Q: Which surface of the target does the binder cover?

A: The target is a putative Se/S carrier protein-like domain-containing protein from Bacillota. The site is mostly helical, with a short loop, and mixes charged and hydrophobic side chains. All structures here are modelled, so read every effect on binding as a prediction, not a measurement.

Q: The target sequence is: MRPKKLQCVVTFQTTTEAMTFEKVAKAAGLSGRIIPLPRAIAAGCGLAWKEDPKYRVLLERLINEHNLVYNKIYELVI

The starting binder, an antibody Fv, is: VH: QITLKESGPTLVKPTQTLTLTCTVSGFSLADQNVHWIRQPPGKALEWLGVIFIDNIKKYNAAFMSRLTITKDNSKNQVVLTMNNMDPVDTATYYCARPGNKIPAFAYWGQGTLVTVSS VL: DIQMTQSPSSLSASVGDRVTITCKASQDIRDFLAWYQQKPGKAPKLLIYDADTRQTGVPDRFSGSGYGTDFTFTISSLQPEDIATYFCQQGAEYPLTFGQGTKLEIK

Modelled complex:
């Protein structure tokens, strides 16, 4: 049995959105990572940002203050 | 190897404008946010603001009307400008950047004491 | 703005003593709390982030705990080089705010 953990997953329409998001998030000190888009998600570009859910509030603040473009935020067990 | 260093005047008269420069080394301002923080003598640290890698700024509302932060990535410089200085603004001014966890400041400049007196 | 209140404001202890400092946030900040050491005339040094995680290179005698509004910083066995002011900082909301500090003296 492989335990999975609840994660915050941000999806994007373009690779440019994903790369911009990664650059801003890393500079702000978030320790999330770009991952391949999880199979459970049907649409978007092939990249997503994975973050520990405890940082979701900080992630949302960053998105708002930087007008970061993204598709959707999911909470998934992965 | 990561360093930040504040420079500028150490004595300013009331009503004058303070300009401080934070010169950074060992990292790029295209990749890291830089904050300004001050400490009045014997008092708590006060966060002034941040300039982000994309030039977005966030200021402490208590100082927002007279505070400007700018940067020049090619010169490795972040500039703090504070208008209408008052003796209560006497403090050590620091620039700082986060490490790998926000919002905790792993890297600080040595600080520069600015005295505001007539 | 989130107010950070430390206690005690000062304390004196002997080498080898266990020292405890507390920090209280005026609202829930989860674990977005850092602890700093500051020696006279020097910039602050980060000791603890995320309430309980030691920064790289920080000795094991320094630890932190807490979640929500009540946080504790502990030096398990006080050393002579630990004379400093210690303060907390919340990172949950802008403006970032700091505790007023606890001045630690060694007799």
């Amino acid at each position: 049995m492989r335990p999975k953990k609840l994660q915050c997953v941000v999806t994007f329409q373009t690779t440019t959105e994903a790369m911009t998001f990664e650059k801003v998030a890393k500079a702000a000190g978030l320790s999330g990572r770009i991952i391949p888009l999880p199979r459970a998600i049907a649409a978007g570009c092939g990249l997503a940002w994975k973050e520990d859910p405890k940082y979701r509030v900080l992630l949302e603040r960053l998105i708002n203050e930087h007008n970061l473009v993204y598709n959707k935020i999911y909470e998934l067990v992965i | 190897q990561i360093t930040l260093k504040e420079s500028g005047p150490t004595l300013v008269k009331p009503t004058q404008t303070l300009t401080l420069t934070c010169t950074v080394s060992g990292f790029s301002l295209a990749d890291q946010n830089v904050h300004w923080i001050r400490q009045p003598p014997g008092k708590a640290l006060e966060w002034l603001g941040v300039i982000f890698i994309d030039n977005i700024k966030k200021y402490n509302a208590a100082f927002m009307s007279r505070l400007t932060i700018t940067k020049d990535n090619s010169k490795n410089q972040v500039v703090l400008t504070m208008n209408n200085m008052d003796p209560v603004d006497t403090a050590t001014y620091y620039c700082a950047r986060p490490g790998n966890k926000i919002p905790a400041f792993a890297y600080w400049g040595q600080g520069t004491l600015v005295t505001v007196s007539s | 703005d989130i107010q950070m209140t430390q206690s005690p404001s000062s304390l004196s202890a002997s080498v080898g003593d266990r020292v405890t400092i507390t920090c209280k946030a005026s609202q829930d900040i989860r674990d977005f709390l850092a602890w700093y050491q500051q020696k006279p005339g020097k910039a602050p040094k980060l000791l603890i982030y995320d309430a309980d995680t030691r920064q790289t290179g920080v000795p094991d005698r320094f630890s932190g705990s807490g979640y929500g509004t009540d946080f504790t910083f502990t030096i398990s066995s006080l050393q002579p080089e630990d004379i400093a002011t210690y303060f907390c900082q919340q990172g949950a909301e802008y403006p970032l705010t700091f505790g007023q500090g606890t001045k630690l003296e060694i007799k």

How are the designs compared?

A: Each adds mutations to the current lead, the best design so far, and is judged against it. Binder residues are marked heavy or light, and numbering runs sequentially along each chain.

Q: True or false: heavy Asp31Pro makes the antibody a weaker binder.

A: True, it is predicted to be weaker, and the starting design stays. Neither version settles into a reliable pose, so contacts cannot explain the cost of this CDR-H1 mutation.

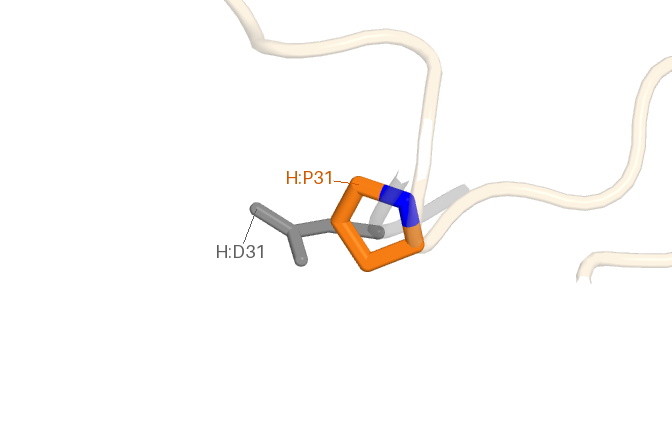
Heavy Asp31Pro, with the old binder laid onto the new pose, the old side chain gray and the new one orange; target residues, blue in the close-ups, are too distant to appear. Each close-up shows one of several predicted models, with close polar atoms joined by dashes; the text goes by what most predictions agree on, which may be fewer bonds.

Q: Where does light Gly91Thr land relative to the current lead?

A: Far above it in the predictions, and it becomes the current lead. The binder now has a credible pose, although this CDR-L3 threonine only grazes target Arg61. So faint a contact hardly explains the gain. Threonine restricts the backbone more than glycine does, so it may steady the loop.

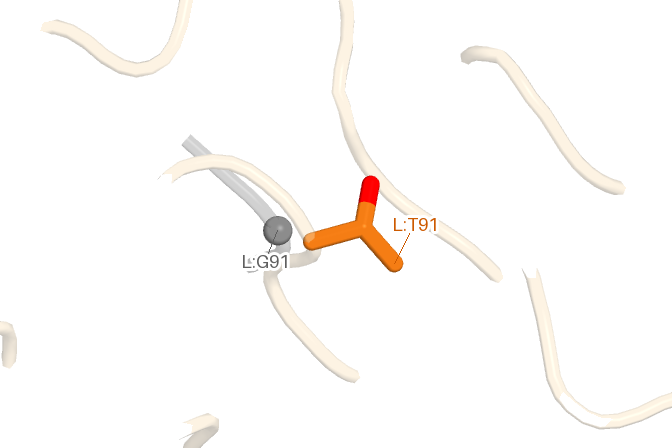
Light Gly91Thr, with no target residue near enough to draw.

Q: Does heavy Phe52Leu + Ile102Leu raise, lower or preserve binding?

A: It lowers predicted binding sharply, and neither mutation is kept. Heavy Leu52 in CDR-H2 still rests against target His66, and heavy Leu102 in CDR-H3 keeps the backbone-to-backbone hydrogen bond with target Gly29. Elsewhere, heavy Ile56 loses target His66, while light Arg30 gains contact with target Val57. Poorer packing around the histidine may be responsible, but the two mutations cannot be separated.

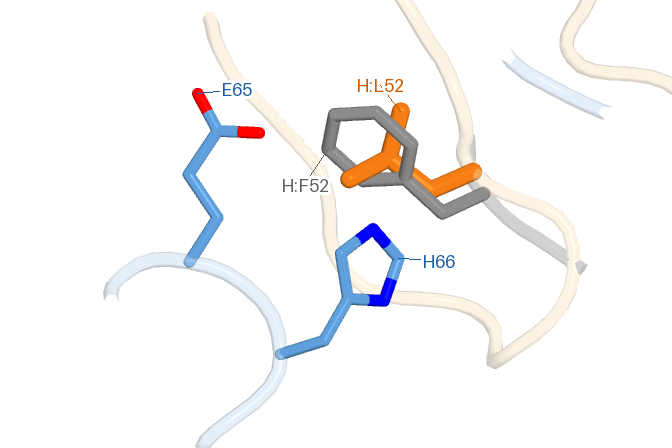
Heavy Phe52Leu beside target Glu65 and His66.

Q: Would heavy Ala30Glu tighten or loosen the grip on the target?

A: Likely neither: the prediction is about the same, and alanine stays. Both residues merely brush target Lys23 from CDR-H1. Glutamate could in principle pair with that lysine, but no salt bridge appears.

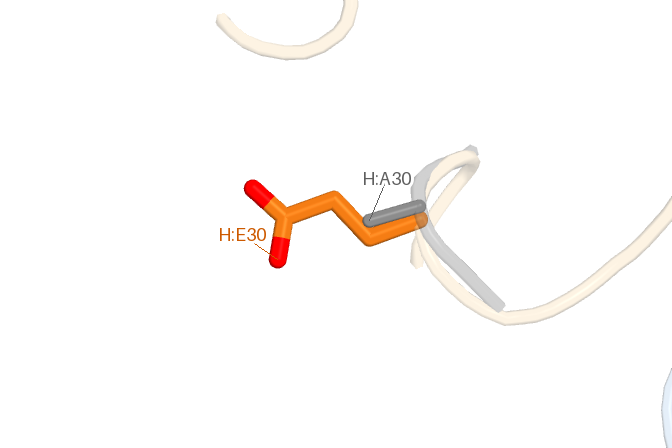
Heavy Ala30Glu, with no target residue within drawing range.

Q: Judge light Ala92Ser: does binding drop?

A: No, predicted binding holds steady, and the current lead is unchanged. This CDR-L3 position hydrogen-bonds to target Arg61 through its backbone, which both residues can do. The added hydroxyl finds no partner on the target.

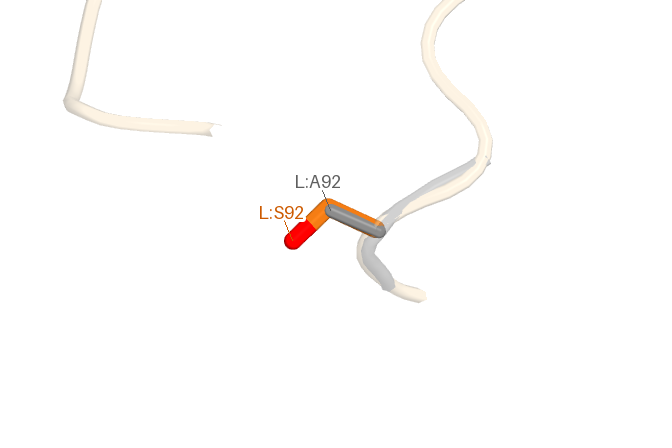
Light Ala92Ser, with no target residue close enough to show.

Q: True or false: heavy Lys101Gly weakens binding.

A: False; computed binding barely shifts, and lysine stays. In CDR-H3 it lies against target Ser31, whereas glycine only skims target Gly29, Leu30 and Ser31. Removing a whole side chain at so little cost suggests that its contact is dispensable.

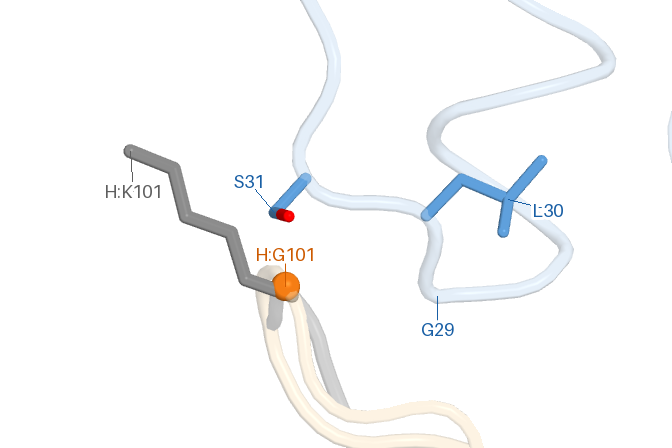
Heavy Lys101Gly beside target Gly29, Leu30 and Ser31.

Q: Where does light Asp50Thr rank against the current lead?

A: Far below it in predicted binding, so aspartate stays. From CDR-L2, the aspartate forms a salt bridge with target Lys54 and a hydrogen bond to target Tyr55. Neutral threonine just leans on the tyrosine, and a new contact between light Arg30 and target Val57 does not compensate. The carboxylate seems valuable because it both complements a positive charge and accepts a hydrogen bond.

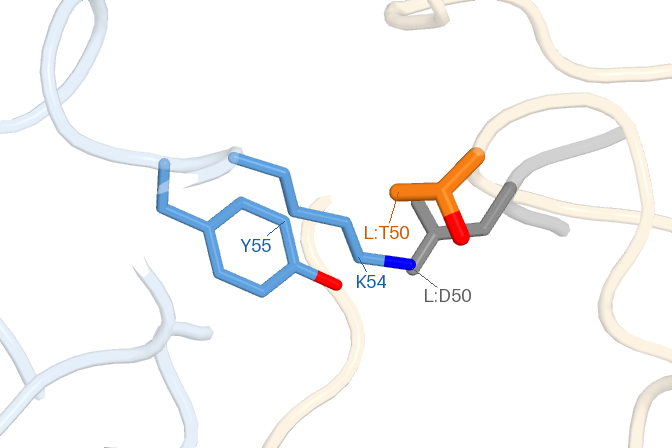
Light Asp50Thr with target Lys54 and Tyr55.

Q: Is binding raised, lowered or preserved by heavy Ile53Leu + light Phe32Tyr?

A: Preserved, by prediction, and the pair is not carried forward. Heavy Leu53 in CDR-H2 covers target Lys23, Val24 and Ala27, as isoleucine does. Light Tyr32 in CDR-L1 keeps its ring against target Tyr55, reaches target Val57 and hydrogen-bonds to the backbone of target Lys54. Light Asp50 also gains packing with target Tyr55. Either the extra contacts add little or the mutations offset each other.

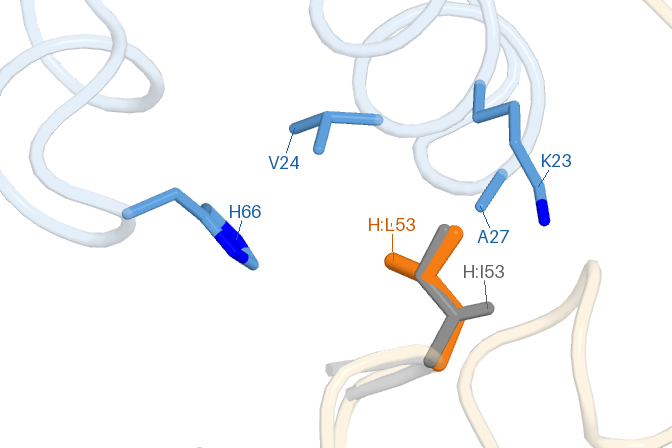
Heavy Ile53Leu with target Lys23, Val24, Ala27 and His66.

Q: Would heavy Ile56Glu make the grip tighter or looser?

A: Much looser, according to the prediction, so isoleucine stays. This CDR-H2 residue sits against target His66, while glutamate forms a salt bridge with target Lys72 in a different pose. A charge here may favor another docking arrangement, and a new salt bridge does not guarantee a better interface.

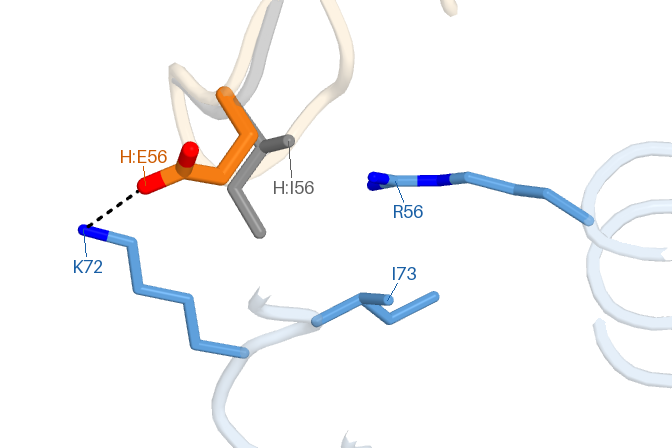
Heavy Ile56Glu, with the old binder laid onto the new pose, near target Arg56, Lys72 and Ile73.

Q: Judge light Tyr94Phe: does binding fall?

A: Yes, predicted binding falls steeply, and tyrosine stays. In CDR-L3 it lies against target Arg61 and Glu65, while phenylalanine keeps only the arginine contact. The hydroxyl may help seat the ring beside these charged residues, at least in this sequence.

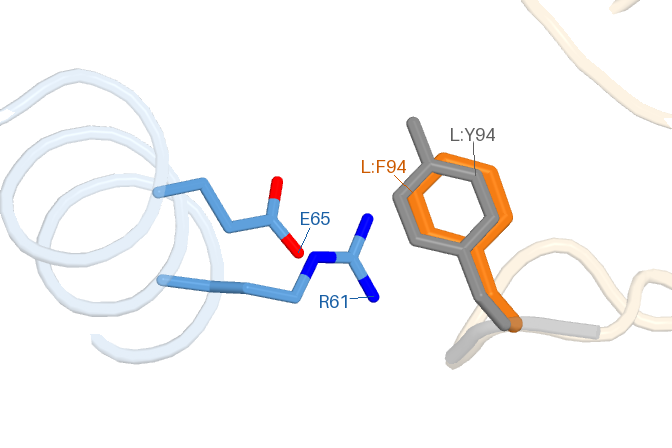
Light Tyr94Phe beside target Arg61 and Glu65.

Q: True or false: light Asp31Glu + Tyr94Phe gives a weaker binder.

A: False; modelled binding hardly moves, and the current lead stands. In CDR-L1, light Asp31 has a salt bridge with target Lys54, which the longer glutamate scarcely touches. Light Phe94 now keeps target Glu65 and loses target Arg61. Since light Tyr94Phe alone is costly, light Asp31Glu appears to compensate, though the contacts do not show how.

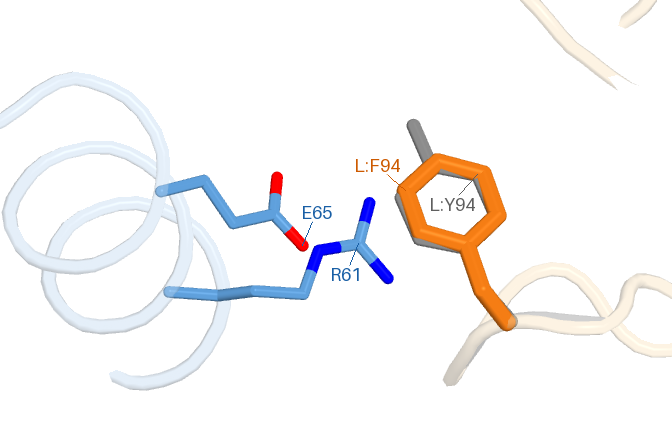
Light Tyr94Phe in the paired design, with target Arg61 and Glu65.

Q: Where does heavy Pro98Asn + light Asp31Glu land?

A: Above the current lead in predicted binding, so both mutations are carried forward. Heavy Pro98 in CDR-H3 rests on target Ala28, whereas asparagine hydrogen-bonds to that residue's backbone. Unlike proline, asparagine can donate hydrogen bonds, which may suit the end of a helix, where carbonyls are often exposed. Light Glu31 again trades the salt bridge for a glancing contact with target Lys54. Neither mutation appears alone, so the credit belongs to the pair.

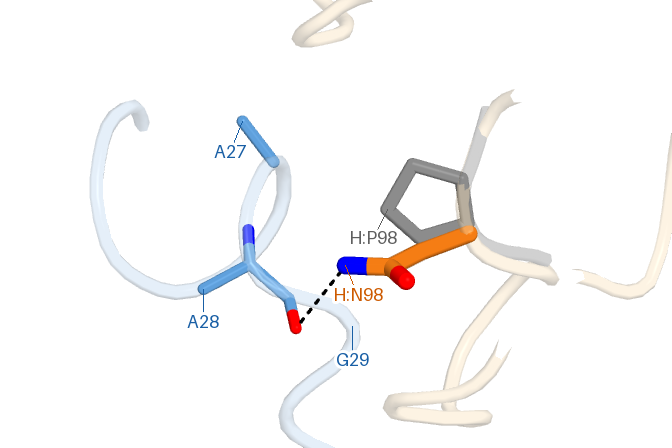
Heavy Pro98Asn with target Ala27, Ala28 and Gly29.

Q: Does light Ala92Leu raise, lower or preserve binding?

A: It raises predicted binding, and this design becomes the current lead. Leucine keeps the backbone hydrogen bond to target Arg61 and extends to target Val57. Packing also appears between heavy Asn98 and target Ala28, light Glu31 and target Lys54, and light Phe32 and target Val57. Given that serine makes little difference here, the gain plausibly comes from a larger hydrophobic side chain covering the valine.

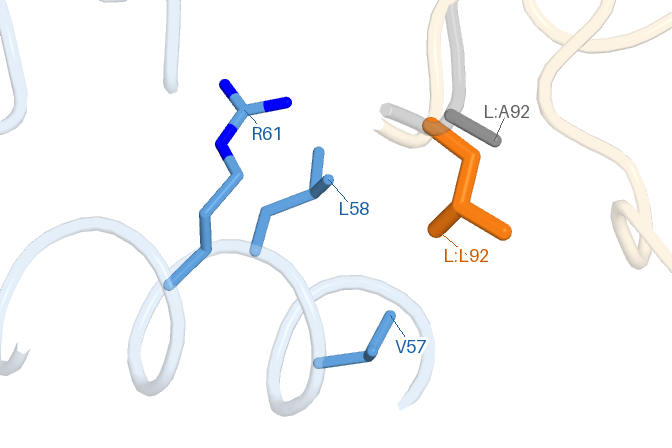
Light Ala92Leu with target Val57, Leu58 and Arg61.

Q: Would light Tyr94Ile tighten or loosen the hold?

A: It is expected to loosen it greatly, so tyrosine stays. The pose changes: isoleucine leaves target Arg61 and Glu65 for target Lys54 and Val57, making a backbone-to-backbone hydrogen bond with the lysine. A shorter, branched side chain probably cannot fill the ring's place.

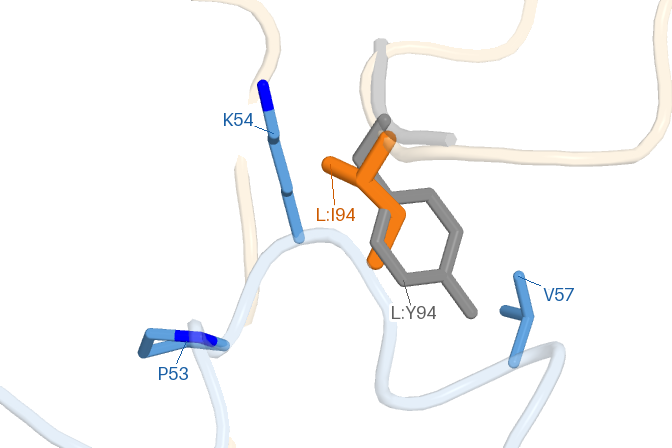
Light Tyr94Ile, with the old binder laid onto the new pose, near target Pro53, Lys54 and Val57.

Q: Judge heavy Phe52Leu + light Leu92Glu: does binding drop?

A: Yes, predicted binding drops, and neither is kept. Heavy Leu52 still meets target His66. Light Glu92 retains the backbone bond to target Arg61 but loses target Val57. Light Phe32 gives up target Val57 and Leu58 for target Lys54, and heavy Asn33 loses its hydrogen bond to the backbone of target Ala27. A charge may suit the hydrophobic patch poorly, but heavy Phe52Leu could also be responsible.

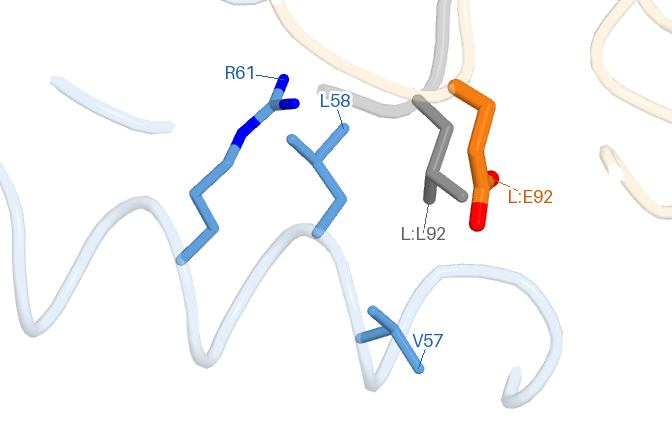
Light Leu92Glu with target Val57, Leu58 and Arg61.

Q: Which design ranks highest overall?

A: The one carrying heavy Pro98Asn and light Asp31Glu + Gly91Thr + Ala92Leu. It is predicted to bind far better than the start, with a confidently modelled interface.

Its sequence is: VH: QITLKESGPTLVKPTQTLTLTCTVSGFSLADQNVHWIRQPPGKALEWLGVIFIDNIKKYNAAFMSRLTITKDNSKNQVVLTMNNMDPVDTATYYCARNGNKIPAFAYWGQGTLVTVSS VL: DIQMTQSPSSLSASVGDRVTITCKASQDIREFLAWYQQKPGKAPKLLIYDADTRQTGVPDRFSGSGYGTDFTFTISSLQPEDIATYFCQQTLEYPLTFGQGTKLEIK

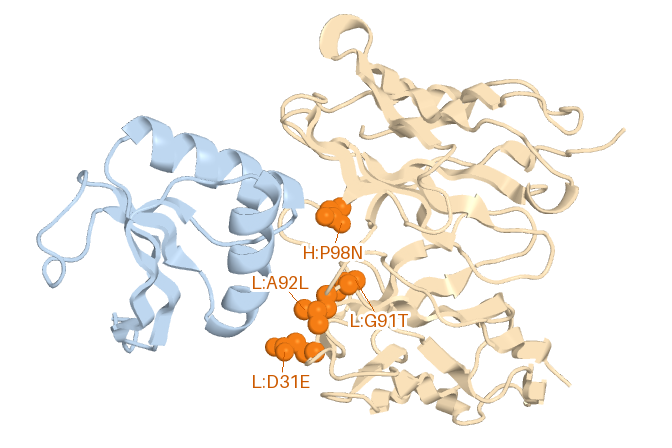
The whole final complex, with the target pale blue, the binder pale orange and the side chains that differ from the start as orange spheres.

Q: What does this target want from a binder?

A: On the light chain, the predictions favor Thr91 over glycine, acidic Asp50 facing target Lys54 and Tyr55, and aromatic Tyr94 against target Arg61 and Glu65. They also favor hydrophobic cover for target Val57, supplied by light Leu92 and Phe32.

The favored heavy chain places Phe52 and hydrogen-bonding Asp54 at target His66, aliphatic Ile53 over target Val24, and Asp31 in a salt bridge with target Lys23. Heavy Asn33, Asn98 and Ile102 hydrogen-bond to the target backbone from Ala27 to Gly29, though heavy Asn98 has support only alongside light Glu31. Heavy positions 30 and 101 look more tolerant.

The predictions argue against proline at heavy 31, glutamate at heavy 56, threonine at light 50 and isoleucine at light 94, where phenylalanine is tolerated only with light Glu31. Heavy Leu52, heavy Leu102 and light Glu92 are suspect too, though they appear only in combinations.